Mutations in a minibinder designed against a UPF0303 protein

The target was the UPF0303 protein SAMN05428963_101292 from Alphaproteobacteria, or possibly one domain of it. The site combined helix, strand and loop residues with the target's N terminus.

Target sequence: MLDHDQRQSIERDIVLIARQEETLVLPTFDEDVAWALGSRLRRLGAGLPIVIDVRRFGLPLFFTALPGSAPDNVEWVRRKSSLVARFYRASYAVGLDLRLKETTLTSRFGISEADYAAHGGSFPIRTVSSGIVGSLTVSGLRQRDDHALVVRALAEHLDIDPAETALPDQ

Starting 84-residue binder: SIEEELEELMKEVREKFDEILERGKGMTAEEVEYKYDTLIFYFDRQFKKLIEKYGGVSVEALKEYQRFKRELKREFDEFMKKLQ

A model of the two together, with the target as the first chain:
């Protein structure tokens, strides 16, 4: 059972992630933007055992694995990005909402956790012209850290101060 | 009694937690954290079922439940620091 402080922290984070989704909007998204975002994530994640995926829904555009990553990370990418494709929300936000409501993907939505992961690290690629068209995904760290890397890469790409969009430490 | 069933539940959860950490030495931080979160969700749900079964909970049982979760969280956070 969540205590009062835990509920407040989760509610705050859900609101902050919604602001990230509204703020971190790309002018356009194509193969060159995917390369730029993926390359930035690779640089930001140097030395970390992560997998990076940037995709238009149905079409992978950038994928790389850094030293120390594992084959299971590819399944985490698939499941987290599939969740974004289904709900048009950051996978961390959906996961926090399920925690707040004390339920699961299966109980609430009737979908399999073999196919979807409501676990932080995948974030919608929203464009001005076309809405949500893809996902930016990191797998390998604790879910809050995976989410933070993705958000930071988007903020830097957009010349937005990362401190303005970061979730609080703790 | 609720106290006896809570004791049994905590023993079960402790065993599963220790297994997660032991197996976690060969896993990614992401997978270990997922398994830990899933175990805590299971523990919380089972405790709710006990409260419903007995029509309430003593202050001491509630304190023990909360103390046990804090203990697991401290051990988990320590493990995750070493895993990185």
């Amino acid at each position: 059972m969540l205590d009062h402080d835990q509920r407040q922290s989760i509610e705050r984070d859900i609101v902050l992630i919604a602001r990230q989704e509204e703020t971190l909007v790309l002018p356009t998204f194509d193969e060159d933007v995917a390369w730029a975002l993926g390359s930035r994530l690779r640089r930001l994640g140097a030395g970390l055992p992560i997998v990076i995926d940037v995709r238009r829904f149905g079409l992978p555009l950038f994928f790389t694995a850094l030293p120390g990553s594992a084959p299971d990370n590819v399944e985490w990418v698939r499941r987290k990005s599939s969740l974004v494709a289904r709900f048009y929300r950051a996978s961390y936000a959906v996961g926090l909402d399920l925690r707040l409501k004390e339920t699961t993907l299966t109980s609430r939505f009737g979908i399999s956790e073999a196919d979807y992961a409501a676990h932080g690290g995948s974030f919608p690629i929203r464009t001005v012209s076309s809405g949500i068209v893809g996902s930016l995904t990191v797998s390998g760290l604790r879910q809050r850290d995976d989410h933070a890397l993705v958000v930071r890469a988007l903020a830097e790409h957009l010349d937005i101060d990362p401190a303005e969009t970061a979730l609080p430490d703790q | 009694s609720i106290e006896e069933e809570l004791e049994e539940l905590m023993k079960e959860v402790r065993e599963k937690f220790d297994e997660i950490l032991e197996r976690g030495k060969g896993m990614t931080a992401e997978e270990v954290e997922y398994k830990y979160d899933t175990l805590i969700f299971y523990f919380d749900r089972q405790f709710k079922k006990l409260i419903e079964k007995y029509g309430g909970v003593s202050v001491e049982a509630l304190k023990e439940y909360q103390r046990f979760k804090r203990e697991l969280k401290r051990e988990f956070d320590e493990f995750m620091k070493k895993l990185q």

All structures and effects on binding were computed rather than measured. Each trial mutated the best design so far, initially the starting binder.

Trial 1 changed F to N at position 76. By the model's reckoning, the variant bound about as well as the starting design and was not kept. F76, in the binder's third helix, only grazed target R142, so there was probably little to lose.

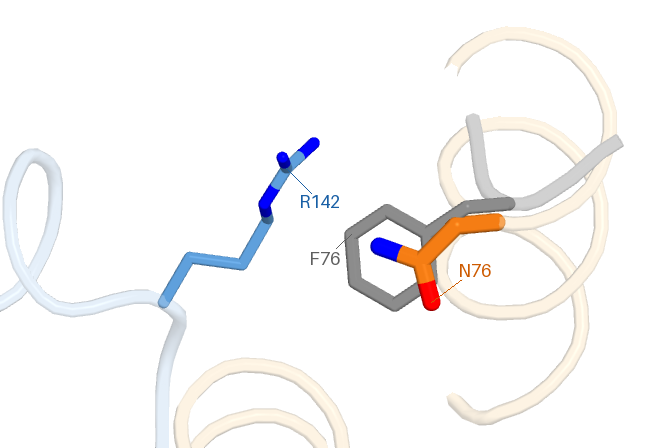
F to N at position 76 near target R142, with the old side chain gray, the new one orange and target residues blue. The close-ups each come from a single predicted structure, whose polar contacts are dashed; the text goes by what most predictions agree on, which may be fewer bonds.

Trial 2 changed M to L at position 27, which was predicted to be affinity-neutral and was not kept. Neither side chain made steady contact with the target from this binder loop.

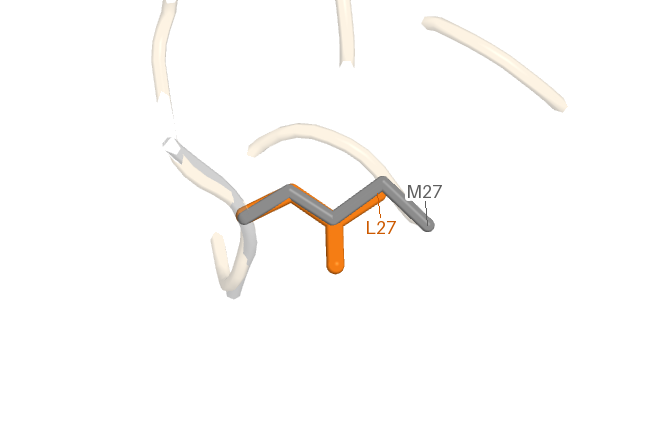
M to L at position 27, with no target residue near enough to draw.

Trial 3 combined T to V at position 28, A to M at 29 and Y to K at 34. With these in place, the binder was predicted to outperform the starting design, and all three were carried forward. In the binder loop, T28 had skimmed target A70 and N73, whereas V28 rested against target D72 and N73. In the second helix, M29 kept alanine's contact with target L141. Binder K34 stayed against target W76 and replaced a hydrogen bond to target E113 with a salt bridge. Closer packing and charge pairing may both have helped, but no mutation was tested alone.

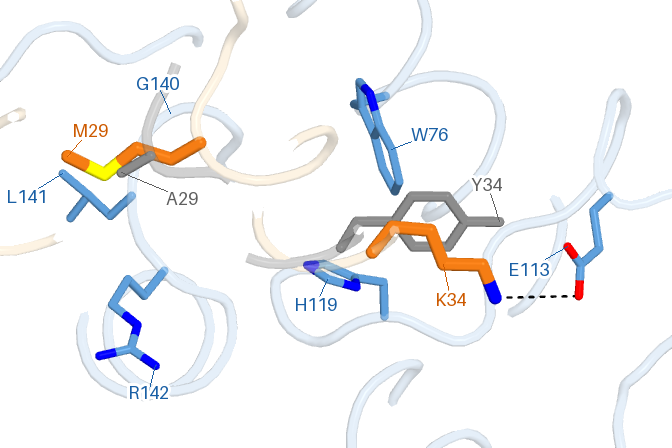
Y to K at position 34 and A to M at 29, near target W76, E113 and L141.

Trial 4 changed D to E at position 37. The binder bearing it was predicted to perform like the best design so far, and D37 stayed. The longer side chain, on the second helix, turned a marginal contact with target Q143 into a hydrogen bond, without evident benefit.

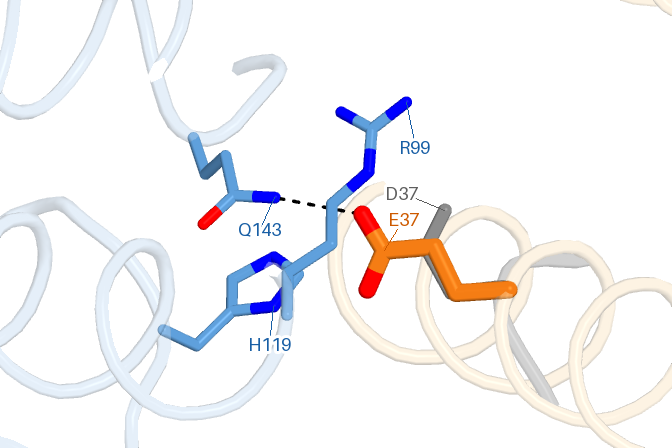
D to E at position 37, near target R99, H119 and Q143.

Trial 5 combined V to I at position 28, E to Q at 30 and F to Y at 41. The model judged this a far weaker binder than the best design so far. Binder I28 kept valine's partners, and Y41 still lay along target E102, T103 and T104, adding a backbone hydrogen bond. Neutral Q30, in the second helix, reduced a salt bridge with target K80 to a hydrogen bond and lost its bond to the target G140 backbone. The missing charge was a plausible cause, though not isolated.

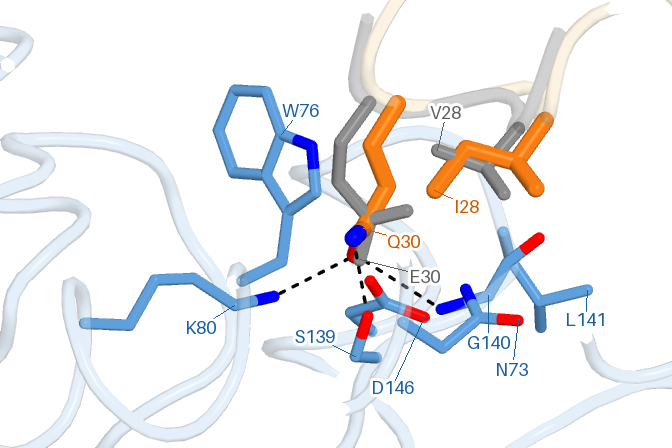
E to Q at position 30 and V to I at 28, near target N73, K80 and G140.

Trial 6 changed E to Y at position 33, which was predicted to reduce affinity greatly. From the binder's second helix, E33 had formed a salt bridge with target R142 and hydrogen bonds to target H119 and the Q143 backbone. The variant could not be placed reliably, but a bulky, neutral ring presumably could not replace that network.

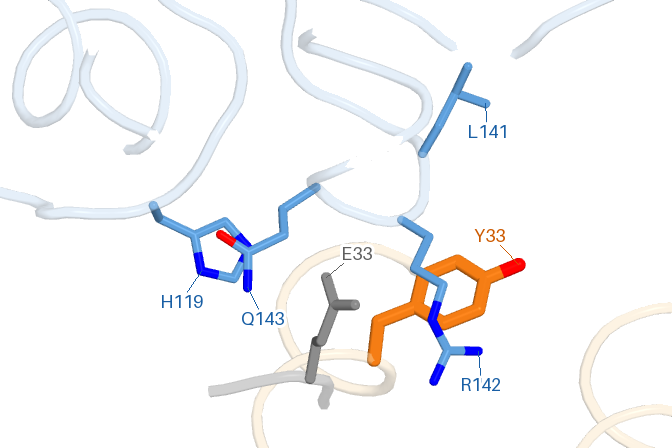
E to Y at position 33, near target H119, R142 and Q143.

Trial 7 changed E to K at position 31. With this mutation, the binder was predicted to fall far below the best design so far. Binder E31, in the second helix, had lain against target W76 and near the like-charged target D72. Despite its complementary charge, lysine scarcely reached either, and binder E33 lost its salt bridge with target R142. These losses may have outweighed any relief from repulsion.

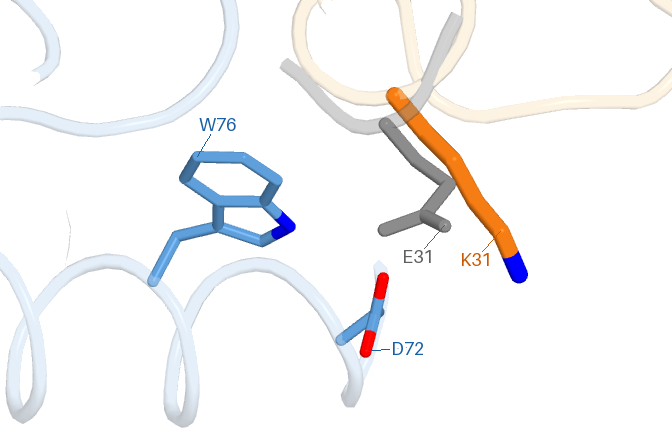
E to K at position 31, near target D72 and W76.

Trial 8 changed D to P at position 44. The resulting binder underperformed the best design so far in the prediction. Proline still touched target M1 but lost the hydrogen bond to its backbone, and it may also have strained the binder's second helix.

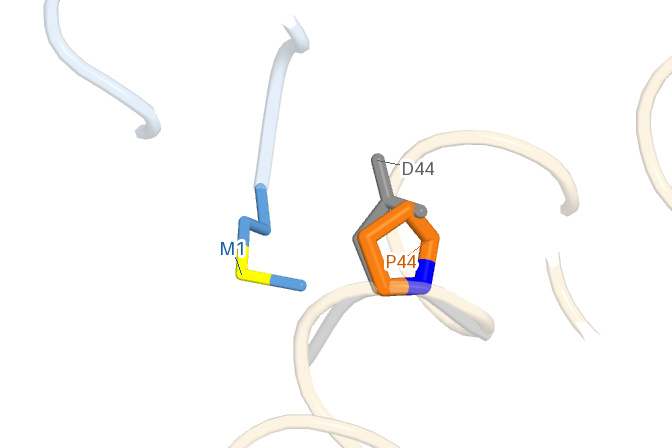
D to P at position 44, near target M1.

Trial 9 combined E to N at position 33, K to R at 34 and F to D at 76. By the model's reckoning, binding was far weaker than for the best design so far. No dependable arrangement emerged, leaving the new contacts unknown. Asparagine lacked the charge that had paired binder E33 with target R142, although the other mutations may have contributed.

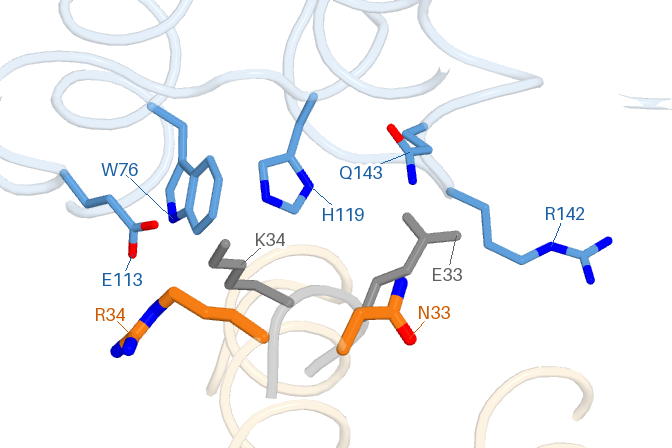
E to N at position 33 and K to R at 34, near target W76, E113 and R142.

Trial 10 combined E to V at position 30, E to D at 33 and I to L at 51. Together they sharply lowered predicted affinity, and the binder's placement was uncertain. Valine removed the charge facing target K80, aspartate shortened the reach toward target R142, and leucine reshaped a side chain that had touched target M1. Their effects could not be separated.

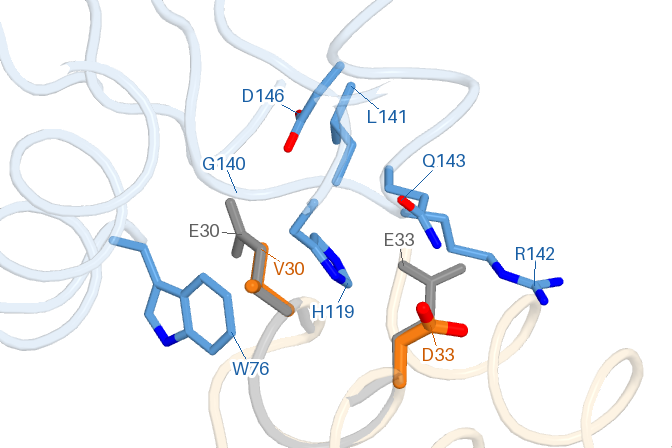
E to V at position 30 and E to D at 33, overlaid on the earlier pose near target W76, G140 and R142.

Trial 11 changed E to D at position 30. With aspartate in place, the binder was predicted to outperform the best design so far, and the mutation was carried forward. Binder D30 gave up contact with target H119 but kept the salt bridge to target K80 and hydrogen bonds to target S139 and the G140 backbone. Binder E31 and D37 gained hydrogen bonds to target W76 and Q143, respectively, and binder F76 settled against target R142, although binder E33 lost its bond to target H119. The shorter acid may have let the helix seat more favorably.

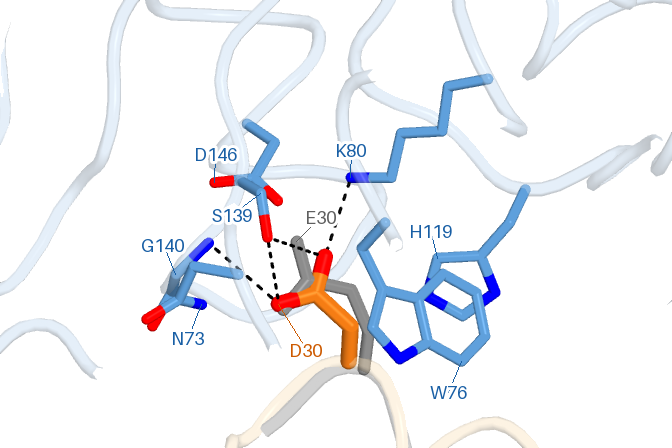
E to D at position 30, near target K80, S139 and G140.

Trial 12 changed E to S at position 33. The binder bearing serine was predicted to perform far worse than the best design so far. S33 only brushed target H119, losing the salt bridge to target R142 and the hydrogen bond to the target Q143 backbone. The new contacts of binder D37 and F76 also disappeared. As with tyrosine, the result suggested a need for glutamate's carboxylate.

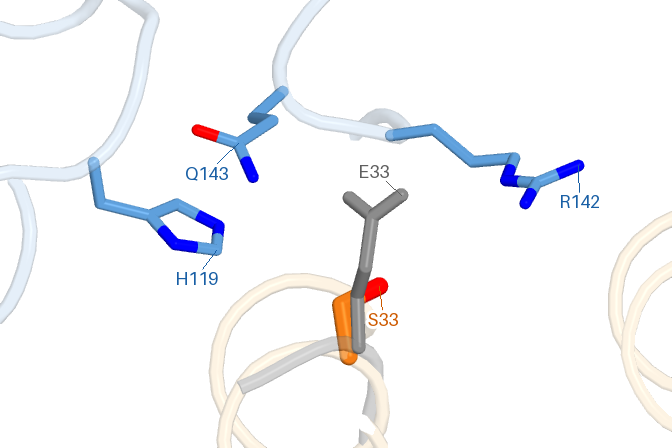
E to S at position 33, near target H119, R142 and Q143.

Trial 13 changed E to S at position 31. The model rated the variant about as good a binder as the best design so far, and E31 stayed. Serine preserved the packing and hydrogen bond with target W76 and added a hydrogen bond to target D72. A negative charge therefore seemed dispensable here.

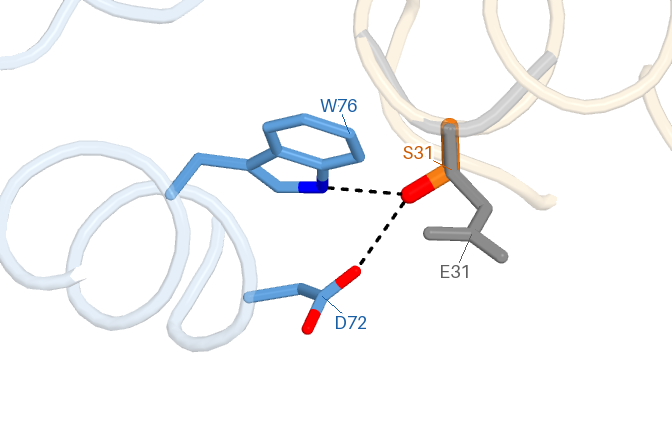
E to S at position 31, near target D72 and W76.

Trial 14 combined D to E at position 30, E to S at 31 and K to Y at 34. The combination was computed to be affinity-reducing. Binder E30 regained contact with target H119, S31 hydrogen-bonded to target W76 without packing against it, and Y34 traded the salt bridge with target E113 for a hydrogen bond. Binder D37 lost its bond to target Q143. Because serine alone had been neutral, the two reversions were the likelier causes.

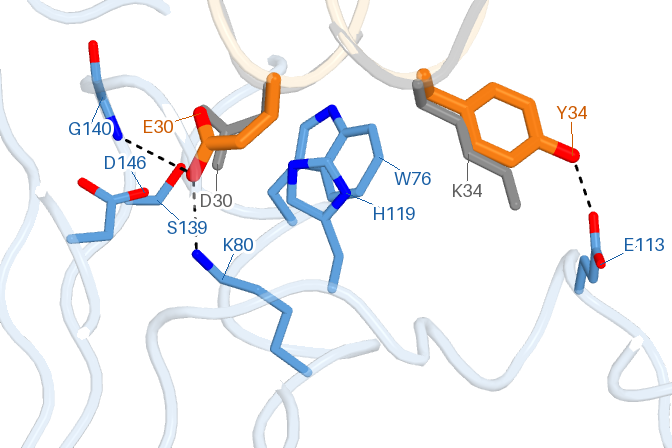
D to E at position 30 and K to Y at 34, near target W76, K80 and E113.

Trial 15 changed D to M at position 44. With methionine in place, the binder was predicted to trail the best design so far by a wide margin. Both the hydrogen bond and the packing with target M1 vanished, and binder K48 also lost touch with that residue. Together with the proline result, this suggested that the target's N terminus favored a small polar partner.

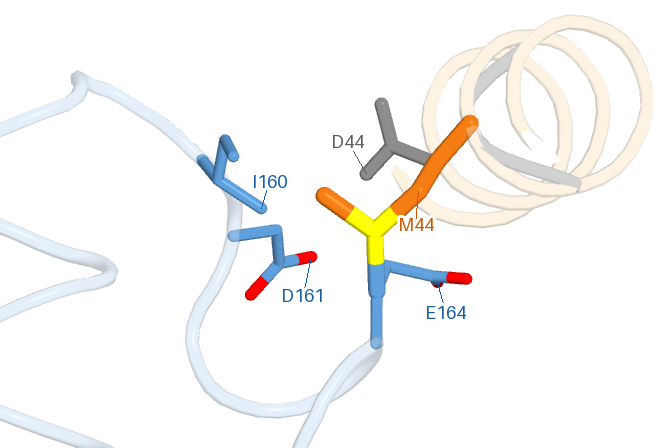
D to M at position 44, with the old binder overlaid on the new pose near target I160, D161 and E164.

Trial 16 combined F to R at position 41, I to M at 51 and Y to M at 65. The binder bearing these fared far worse in the prediction than the best design so far and had no reliable placement. Binder F41 had covered the target loop from E102 to T104, while I51 had touched target M1 and Y65 had hydrogen-bonded to its backbone. Disturbing either patch could have been responsible.

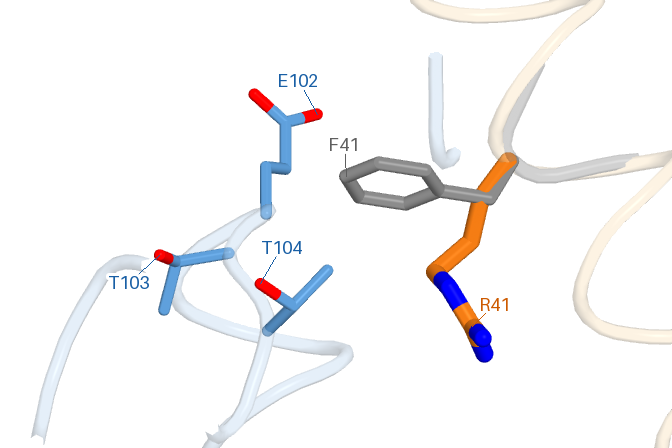
F to R at position 41, overlaid on the earlier pose near target E102, T103 and T104.

Trial 17 combined E to Q at position 31, E to R at 33 and D to Q at 77. By the model's reckoning, this was a far weaker binder than the best design so far, with no trustworthy bound structure. Both acids that had paired with target R142, binder E33 and D77, were gone, and the new arginine may have repelled it.

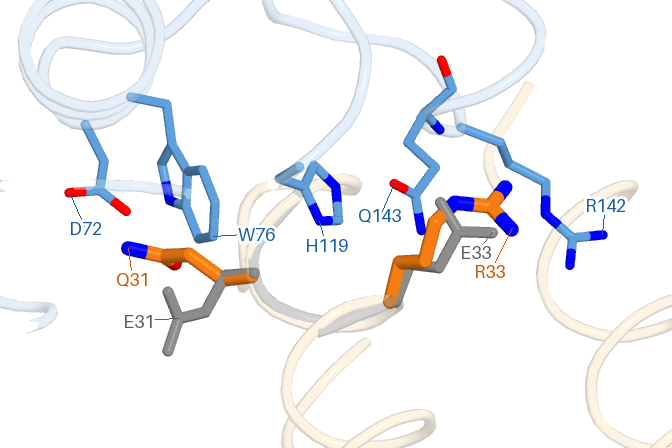
E to R at position 33 and E to Q at 31, overlaid on the earlier pose near target D72, W76 and R142.

The best design overall came from trial 11 and carried T to V at position 28, A to M at 29, E to D at 30 and Y to K at 34. It was predicted to bind far better than the starting design, with a confidently modelled interface.

Final sequence: SIEEELEELMKEVREKFDEILERGKGMVMDEVEKKYDTLIFYFDRQFKKLIEKYGGVSVEALKEYQRFKRELKREFDEFMKKLQ

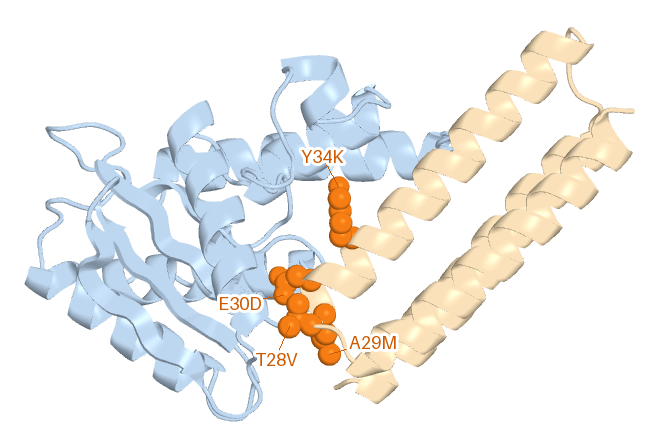
The final complex, with the target pale blue, the binder pale orange and side chains that differ from the start as orange spheres.

The predictions favored a binder whose second helix presented two acids: aspartate at position 30 for target K80, S139 and G140, and glutamate at 33 for target R142 and Q143. Valine at 28, methionine at 29 and lysine at 34 were favored as a group, meeting target N73, L141 and E113, respectively. Position 31 accepted glutamate or serine against target W76. Farther along, the favored design kept F41 on the target's E102 to T104 loop, aspartate at 44 with I51 and Y65 around target M1, and D77 opposite target R142, although among these only position 44 was tested alone. Single mutations at 27, 37 and 76 made little difference. The predictions disfavored replacing the glutamate at 33, placing lysine at 31, placing proline or methionine at 44, and combinations that removed the charge at 30.